# Reading a nanobody interface on S-adenosylmethionine decarboxylase

The starting design is a 120-residue nanobody that sits across a patch of helices and loops on S-adenosylmethionine decarboxylase, an enzyme of polyamine synthesis.

Target sequence: MMNNWRELAADIIRQRLIVEGTLHSPFTAEQMTKYCSEITKVLNMTSVTAPVCNYDGDYGWCAYMHWKESGMHIYAWDERTPSFFSVDIYTCKYFEPSDAVEYTKNFFGEQLINIVWKE

Starting nanobody: DVQLVESGGGLVQPGGSLRLSCAASGFTISLLAQGWFRQAPGKEREFIGSIFIRAGIAYYAVSEKGRFTISRDNSKNTLYLQMNSLRPEDTAVYYCAAKSGSRPSEYAYWGQGTLVTVSS

Modelled complex:
């Protein structure tokens, strides 16, 4: 199937960022709640609700953060060696991707093995 | 608009410590982050680190291994850079910079700089 992408509403910001990484230890529920709270402030977003965090027996911890400006999903694969996480950010308000990436590096510190991102 | 004024630069011996300050004034409510940069003679400006004002979280350039600490006193709108174990290669003009939440890709506000000289 050929790519048919074209701008249907070029005046609307639809910014995406995927941040993924591997960890020496799992991304815990406490860490997910803290991550959601802190990155909201780092990117200057407005919370609509508290983060929704759940444990999925097939994957691990996951979280959804709802912002007025859209939101963020997090999935962690805590049974892998090394542990893996994926953060998917989608907003209608411009943010600097390096702010999210640098925050994520700082959040995990020595727990972080590798990190990659994609706009 | 926002004005930034650095202070605390000077001559210090190798192994010494120095604390730089950056007082912010004007429309400081609009600021997302403040950061420290430096420029040695004949070299490009180098990022040291930044702090996200709302979150109170600092991060540092990979090259800065544990000698420098960034903090902010939000009640005084003052950013600090604590520099320890100073070396001659730390000699540079140190700049305070800030960016607004409305233009988060750009450090649009800059101080005039403060000179730090590390020499015996």
């Amino acid at each position: 199937m050929m790519n048919n992408w074209r701008e249907l509403a070029a005046d609307i910001i639809r910014q995406r960022l995927i941040v993924e990484g591997t960890l020496h230890s799992p991304f815990t529920a406490e860490q997910m709640t803290k991550y959601c709270s802190e990155i909201t402030k780092v990117l200057n977003m407005t919370s609509v609700t508290a983060p929704v965090c759940n444990y999925d027996g097939d994957y691990g911890w996951c979280a959804y953060m709802h912002w007025k400006e859209s939101g963020m999903h997090i999935y962690a694969w805590d049974e892998r060696t090394p542990s893996f996480f994926s953060v998917d950010i989608y907003t209608c308000k411009y943010f600097e991707p390096s702010d999210a990436v640098e925050y994520t590096k700082n959040f995990f510190g020595e727990q972080l093995i590798n990190i990659v991102w994609k706009e | 608009d926002v004005q930034l004024v650095e202070s605390g630069g000077g001559l210090v011996q190798p192994g010494g410590s120095l604390r730089l300050s950056c007082a912010a004034s004007g429309f400081t409510i609009s600021l997302l982050a403040q950061g420290w940069f430096r420029q040695a003679p004949g070299k490009e400006r180098e990022f040291i680190g930044s702090i996200f004002i709302r979150a109170g979280i600092a991060y540092y350039a990979v090259s800065e291994k544990g000698r420098f600490t960034i903090s902010r006193d939000n009640s005084k709108n003052t950013l600090y850079l604590q520099m320890n174990s100073l070396r001659p290669e730390d000699t540079a003009v140190y700049y305070c910079a800030a960016k607004s939440g409305s233009r988060p890709s750009e450090y649009a506000y800059w101080g005039q700089g403060t000179l730090v000289t590390v020499s015996s």

Residues are numbered sequentially along each chain, not by an antibody scheme. In the nanobody's CDR1, L32 rests against the target's N44. In CDR2, F52 lies on target V42 and D99, I57 on E38 and Y103, and Y59 on E102, while R54 reaches K41, N44 and M45. In CDR3, K99 forms a salt bridge with target D99, P104 sits against Y94 and F95, and S105 hydrogen-bonds to Y94 and E96.

Each design makes one swap in the best sequence so far, called the baseline. Every structure, and every gain, loss or tie, is a computational estimate rather than a measurement.

## 1. R54->Y

The binder's R54 lies against target K41 and hydrogen-bonds to N44 and the backbone of M45. True or false: with R54->Y, predicted binding stays about the same?

Result: False; it is far worse. No reliable pose emerges. A rigid ring probably cannot reproduce arginine's reach and its several hydrogen-bond donors.

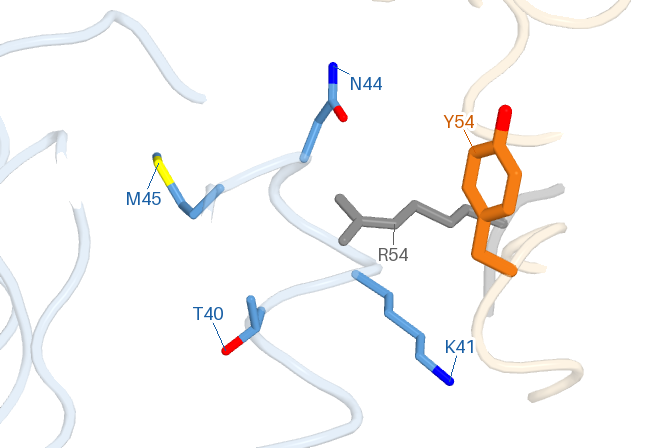
R54->Y, with the old side chain in gray, the new one in orange, and target T40, K41, N44 and M45 in blue. Only one of the repeated predictions is pictured each time, with dashes for its possible hydrogen bonds; the description keeps to bonds found in a majority of the models.

## 2. L32->F

In CDR1, L32 touches the target's N44. Is L32->F likely to improve, impair or maintain binding?

Result: It likely impairs binding severely. The model cannot place this nanobody with confidence. Both residues are hydrophobic, so the ring's size or shape is the more plausible problem.

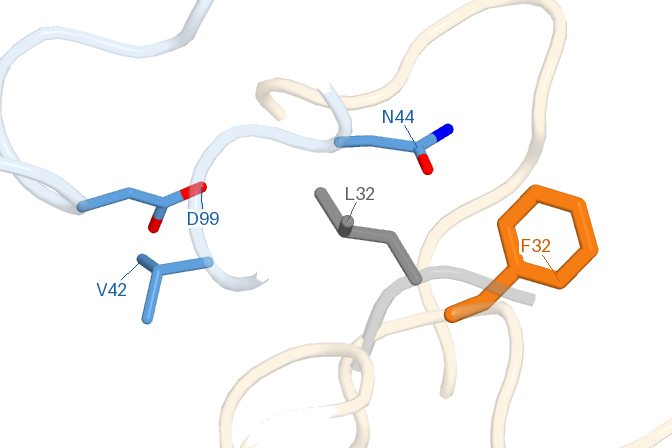
L32->F, laid onto the baseline pose, near target V42, N44 and D99.

## 3. R54->N

R54->N puts a short, neutral amide where arginine meets target K41, N44 and M45. Is it a predicted upgrade?

Result: No, it is a large predicted downgrade. There is no dependable pose to inspect. Asparagine can donate hydrogen bonds, but it may be too short to reach the same partners.

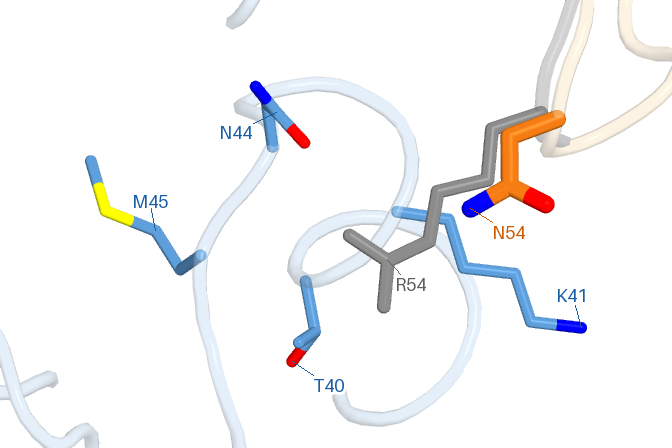
R54->N beside target T40, K41, N44 and M45.

## 4. K99->T

The binder's K99 pairs with the target's D99. Is K99->T expected to raise or lower affinity?

Result: It is expected to lower it sharply. The design finds no convincing pose. Threonine is short and uncharged, so losing the salt bridge is the likely cost.

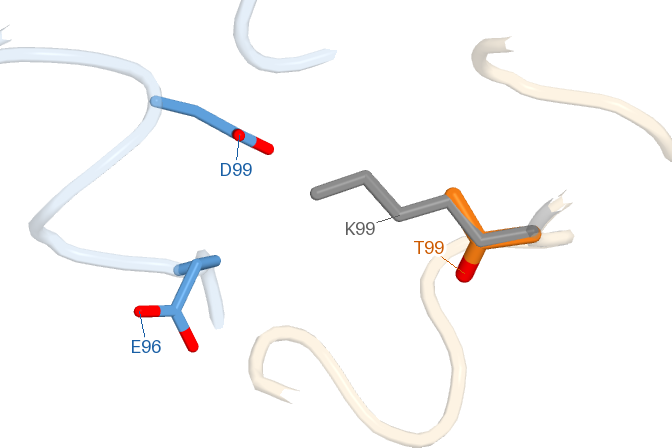
K99->T, overlaid on the baseline pose, with target E96 and D99.

## 5. A55->G

In CDR2, A55 only grazes target E38, K41 and V42. True or false: the A55->G design and the baseline are predicted to bind about equally?

Result: False; predicted binding is far worse. The placement becomes uncertain, and such light contacts hardly explain the drop. Glycine may loosen the loop that also carries F52 and R54.

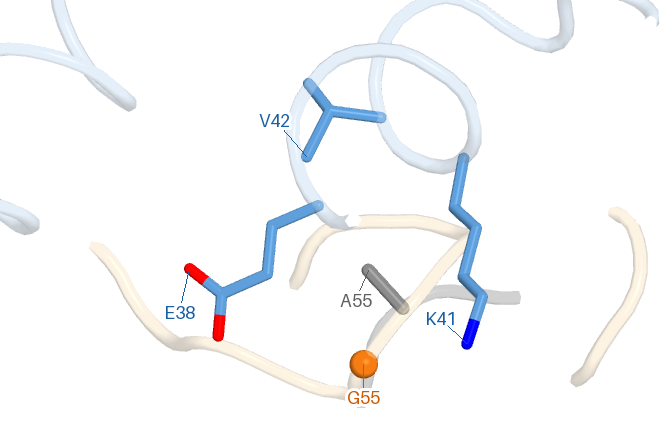
A55->G, laid onto the baseline pose, near target E38, K41 and V42.

## 6. A55->K

A55->K puts a long, positive side chain where alanine skims target E38, K41 and V42. Should we expect better, worse or similar binding?

Result: Likely much worse. No trustworthy pose results. Lysine could in principle pair with E38, but it may be too large for this spot, and the target's K41 could repel it.

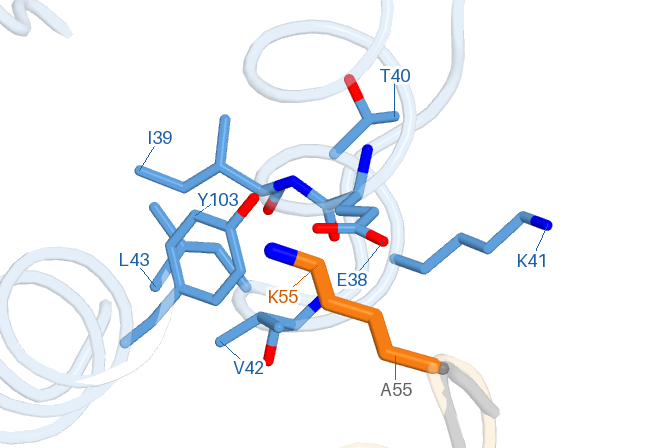
A55->K, overlaid on the baseline pose, with target residues including E38, K41, V42 and Y103.

## 7. K99->R

K99->R exchanges the lysine that pairs with target D99 for arginine. Is it an upgrade for predicted binding?

Result: Yes, it is a predicted upgrade, and R99 joins the baseline. The salt bridge remains, while binder L32 loses contact with target N44, and binder P104 with target F95. Arginine's broad, flat guanidinium group may meet the carboxylate at a better distance and angle than lysine's amine does.

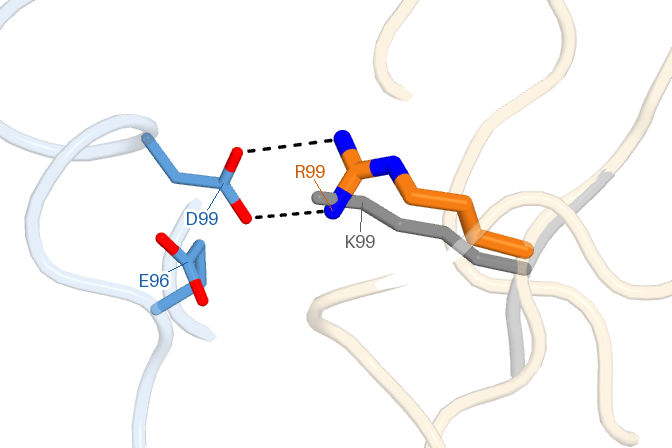
K99->R beside target E96 and D99.

## 8. R99->H

The binder's R99 now holds the salt bridge to target D99. Is R99->H expected to enhance or reduce affinity?

Result: It is expected to reduce it greatly. The model settles on no clear pose. Histidine is shorter and mostly uncharged at neutral pH, which suggests that this position needs length, positive charge or both.

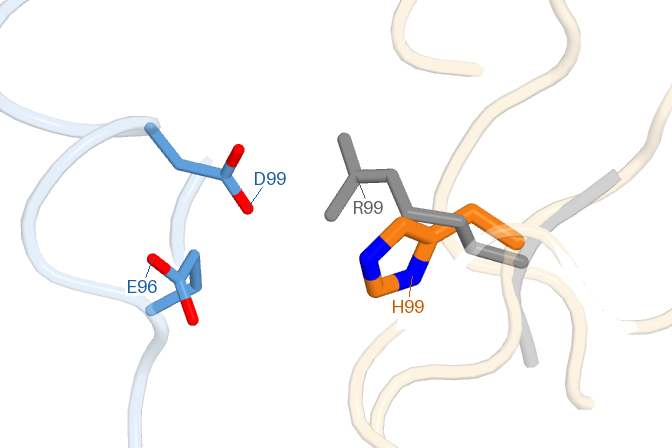
R99->H, laid onto the baseline pose, with target E96 and D99.

## 9. Y59->L

The binder's Y59 leans on E102 in a target helix. True or false: Y59->L leaves predicted binding about where it is?

Result: False; the design is predicted to bind better, and L59 is carried forward. Leucine touches both E102 and N106, a helical turn apart. Binder L32 and P104 regain their contacts with target N44 and F95, and binder S105 picks up a hydrogen bond to target E96. The smaller, branched side chain may fit the helix better and let the whole nanobody settle.

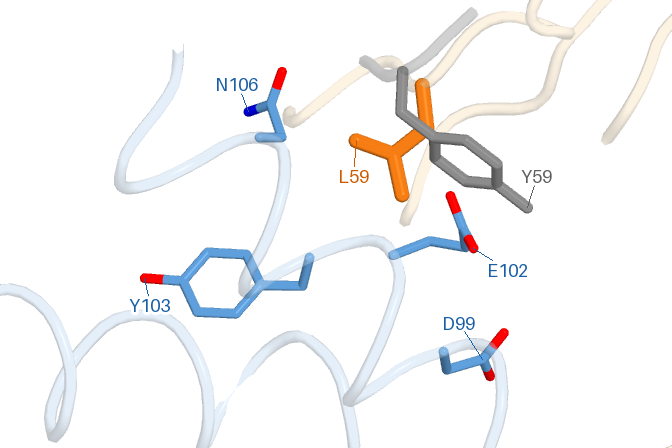
Y59->L among target D99, E102, Y103 and N106.

## 10. A55->Y

In this baseline, the binder's A55 nestles against target K41 and V42. Is A55->Y likely to help, hurt or make no difference?

Result: It likely hurts binding badly. No reliable pose is found. With glycine, lysine and tyrosine all faring poorly, the position seems to suit a methyl group and have little room for more.

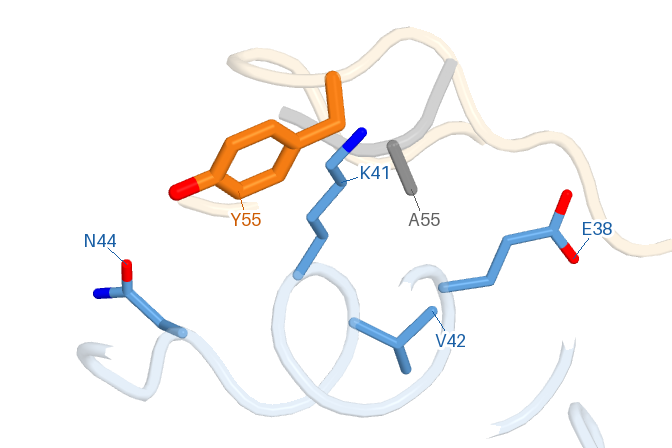
A55->Y near target E38, K41, V42 and N44.

## 11. L32->Y

The binder's L32 again rests on target N44, and L32->Y offers that amide a ring with a hydroxyl. Is this a predicted upgrade?

Result: No, it is a steep predicted downgrade. The pose is too uncertain to read contacts from. As with phenylalanine, bulk is a plausible cause, and the hydroxyl does not appear to compensate.

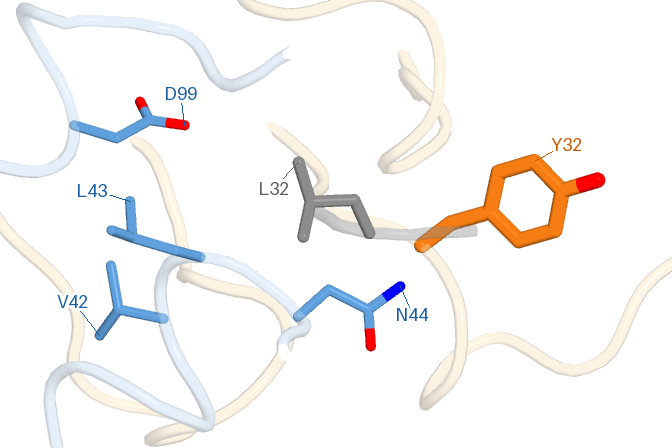
L32->Y, overlaid on the baseline pose, with target V42, L43, N44 and D99.

## 12. G101->I

In CDR3, G101 has no consistent contact with the target. Is G101->I expected to strengthen or weaken binding?

Result: It is expected to strengthen it, and I101 enters the baseline. Isoleucine lies against target N44, while binder L32 gives up that contact. Replacing flexible glycine with a side chain branched close to the backbone may steady the loop, and the added surface may also contribute.

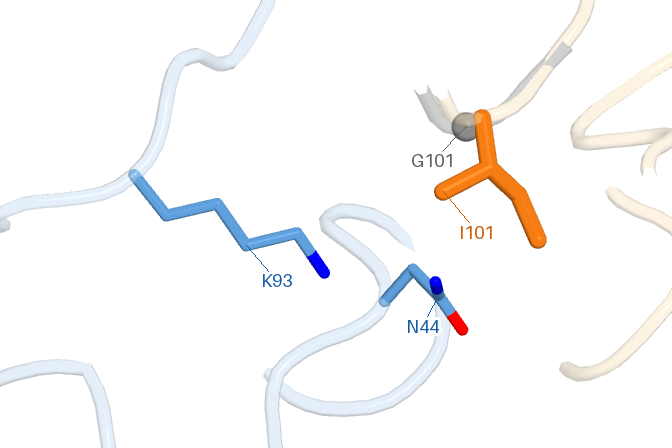
G101->I beside target N44 and K93.

## 13. R54->M

The binder's R54 still lies along target K41 and hydrogen-bonds to N44. True or false: the R54->M design matches the baseline in predicted binding?

Result: False; it is predicted to bind worse. Methionine only brushes K41 and N44. It is long and flexible, but its side chain cannot donate a hydrogen bond, suggesting that arginine's polar tip matters.

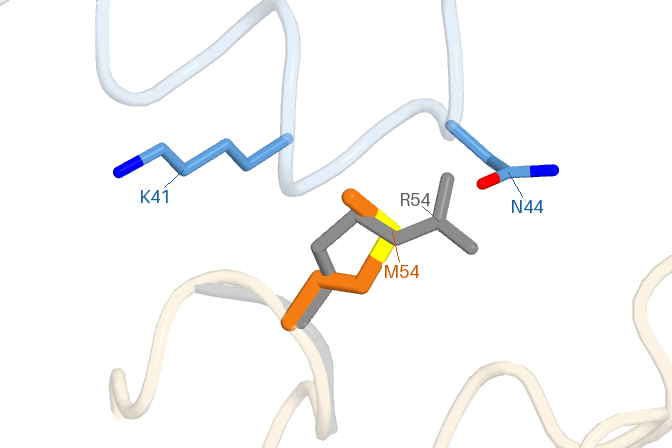
R54->M with target K41 and N44.

## 14. L59->F

The binder's L59 sits against target E102 and N106. Is L59->F likely to improve, impair or maintain binding?

Result: It likely impairs binding heavily. The model offers no credible pose. Leucine outranks both tyrosine and phenylalanine here, so this stretch of helix seems to prefer a compact aliphatic partner to a ring.

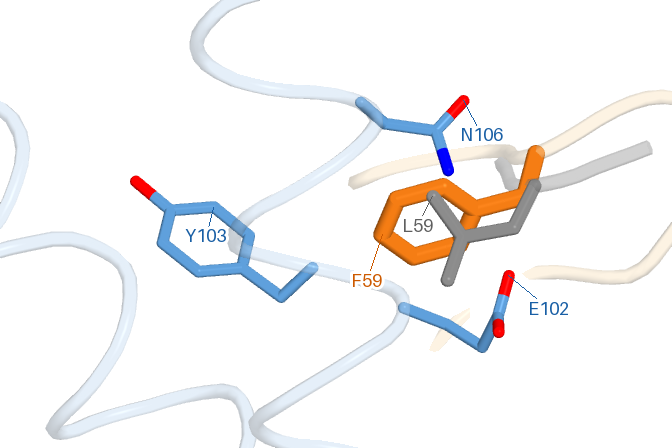
L59->F near target E102, Y103 and N106.

## 15. R54->Q

R54->Q offers a neutral amide in place of the arginine that touches target K41 and bonds to N44. Does the model see an upgrade?

Result: No, it predicts a downgrade. Glutamine makes only glancing contact with either residue, and the hydrogen bond is gone. Polarity alone seems insufficient without arginine's reach and geometry.

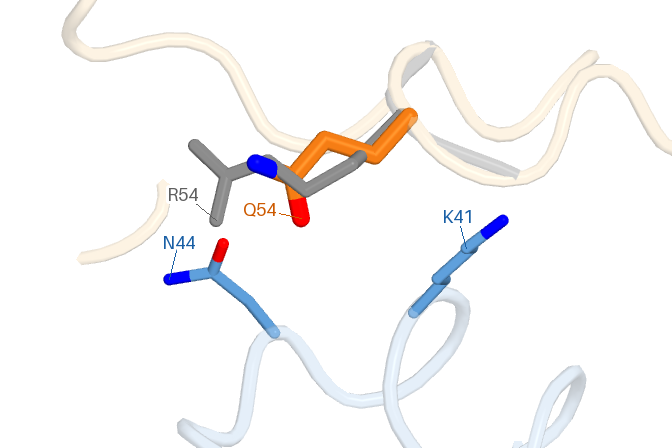
R54->Q beside target K41 and N44.

## 16. I101->T

The binder's I101 rests on target N44. Is I101->T, a swap to something smaller and more polar, expected to enhance or reduce affinity?

Result: It is expected to do neither, and the baseline keeps I101. Threonine scarcely reaches N44, so close packing there is probably not essential. Both residues branch at the beta carbon, which fits the idea that restraining the loop is what helps.

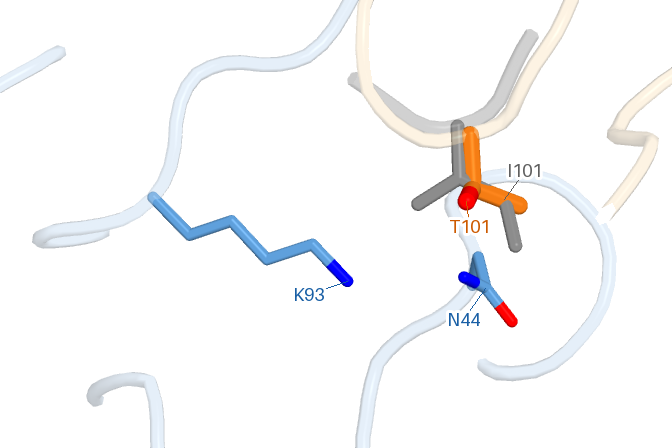
I101->T with target N44 and K93.

## 17. L32->W

The binder's L32 now makes only faint contact with target V42, N44 and D99. True or false: L32->W leaves predicted binding about the same?

Result: False; predicted binding is far worse. Tryptophan presses against target N44 and hydrogen-bonds to D99, but the nanobody shifts. Binder R54 loses its hold on K41 and N44, and binder I101 also leaves N44. The large ring appears to make its own contacts at the expense of more valuable ones.

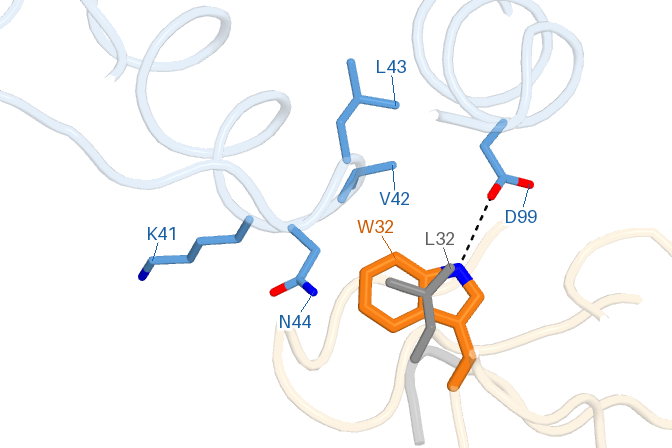
L32->W among target K41, V42, L43, N44 and D99.

## The best design

The top-ranked design combines K99->R, Y59->L and G101->I. It is predicted to bind far better than the start, with a confidently modelled interface.

Final nanobody: DVQLVESGGGLVQPGGSLRLSCAASGFTISLLAQGWFRQAPGKEREFIGSIFIRAGIALYAVSEKGRFTISRDNSKNTLYLQMNSLRPEDTAVYYCAARSISRPSEYAYWGQGTLVTVSS

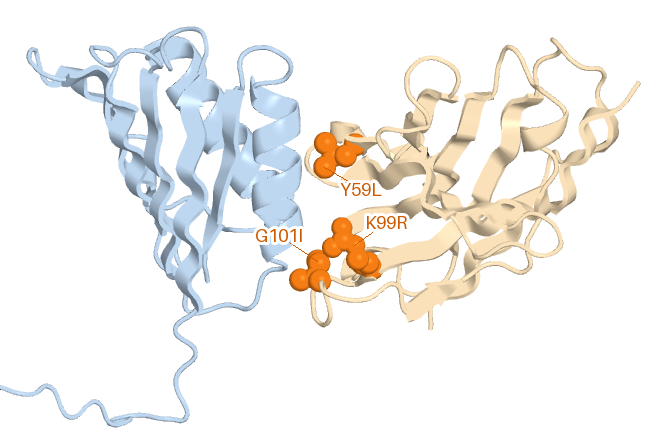
The final complex, with the target in pale blue, the nanobody in pale orange, and the side chains that differ from the start as orange spheres.

## What this target wants

The predictions favor two arginines on the binder. R99 pairs with target D99, where lysine serves less well and threonine and histidine fare far worse. R54 lies along target K41 and hydrogen-bonds to N44, and no replacement tried matches it.

Around them, the predictions favor modest side chains: alanine at 55 against target K41 and V42, leucine at 59 against E102 and N106, and isoleucine or threonine at 101 near N44. Leucine remains the preferred residue at 32 despite its light contact.

Binder F52 on target V42 and D99, I57 on E38 and Y103, P104 on F95 and S105 bonded to E96 complete the interface, though their preferences are untested.

The changes to avoid, by these predictions, are aromatic rings at binder positions 32, 54, 55 and 59, glycine or lysine at 55, and giving up the long, positive side chain at 54 or 99.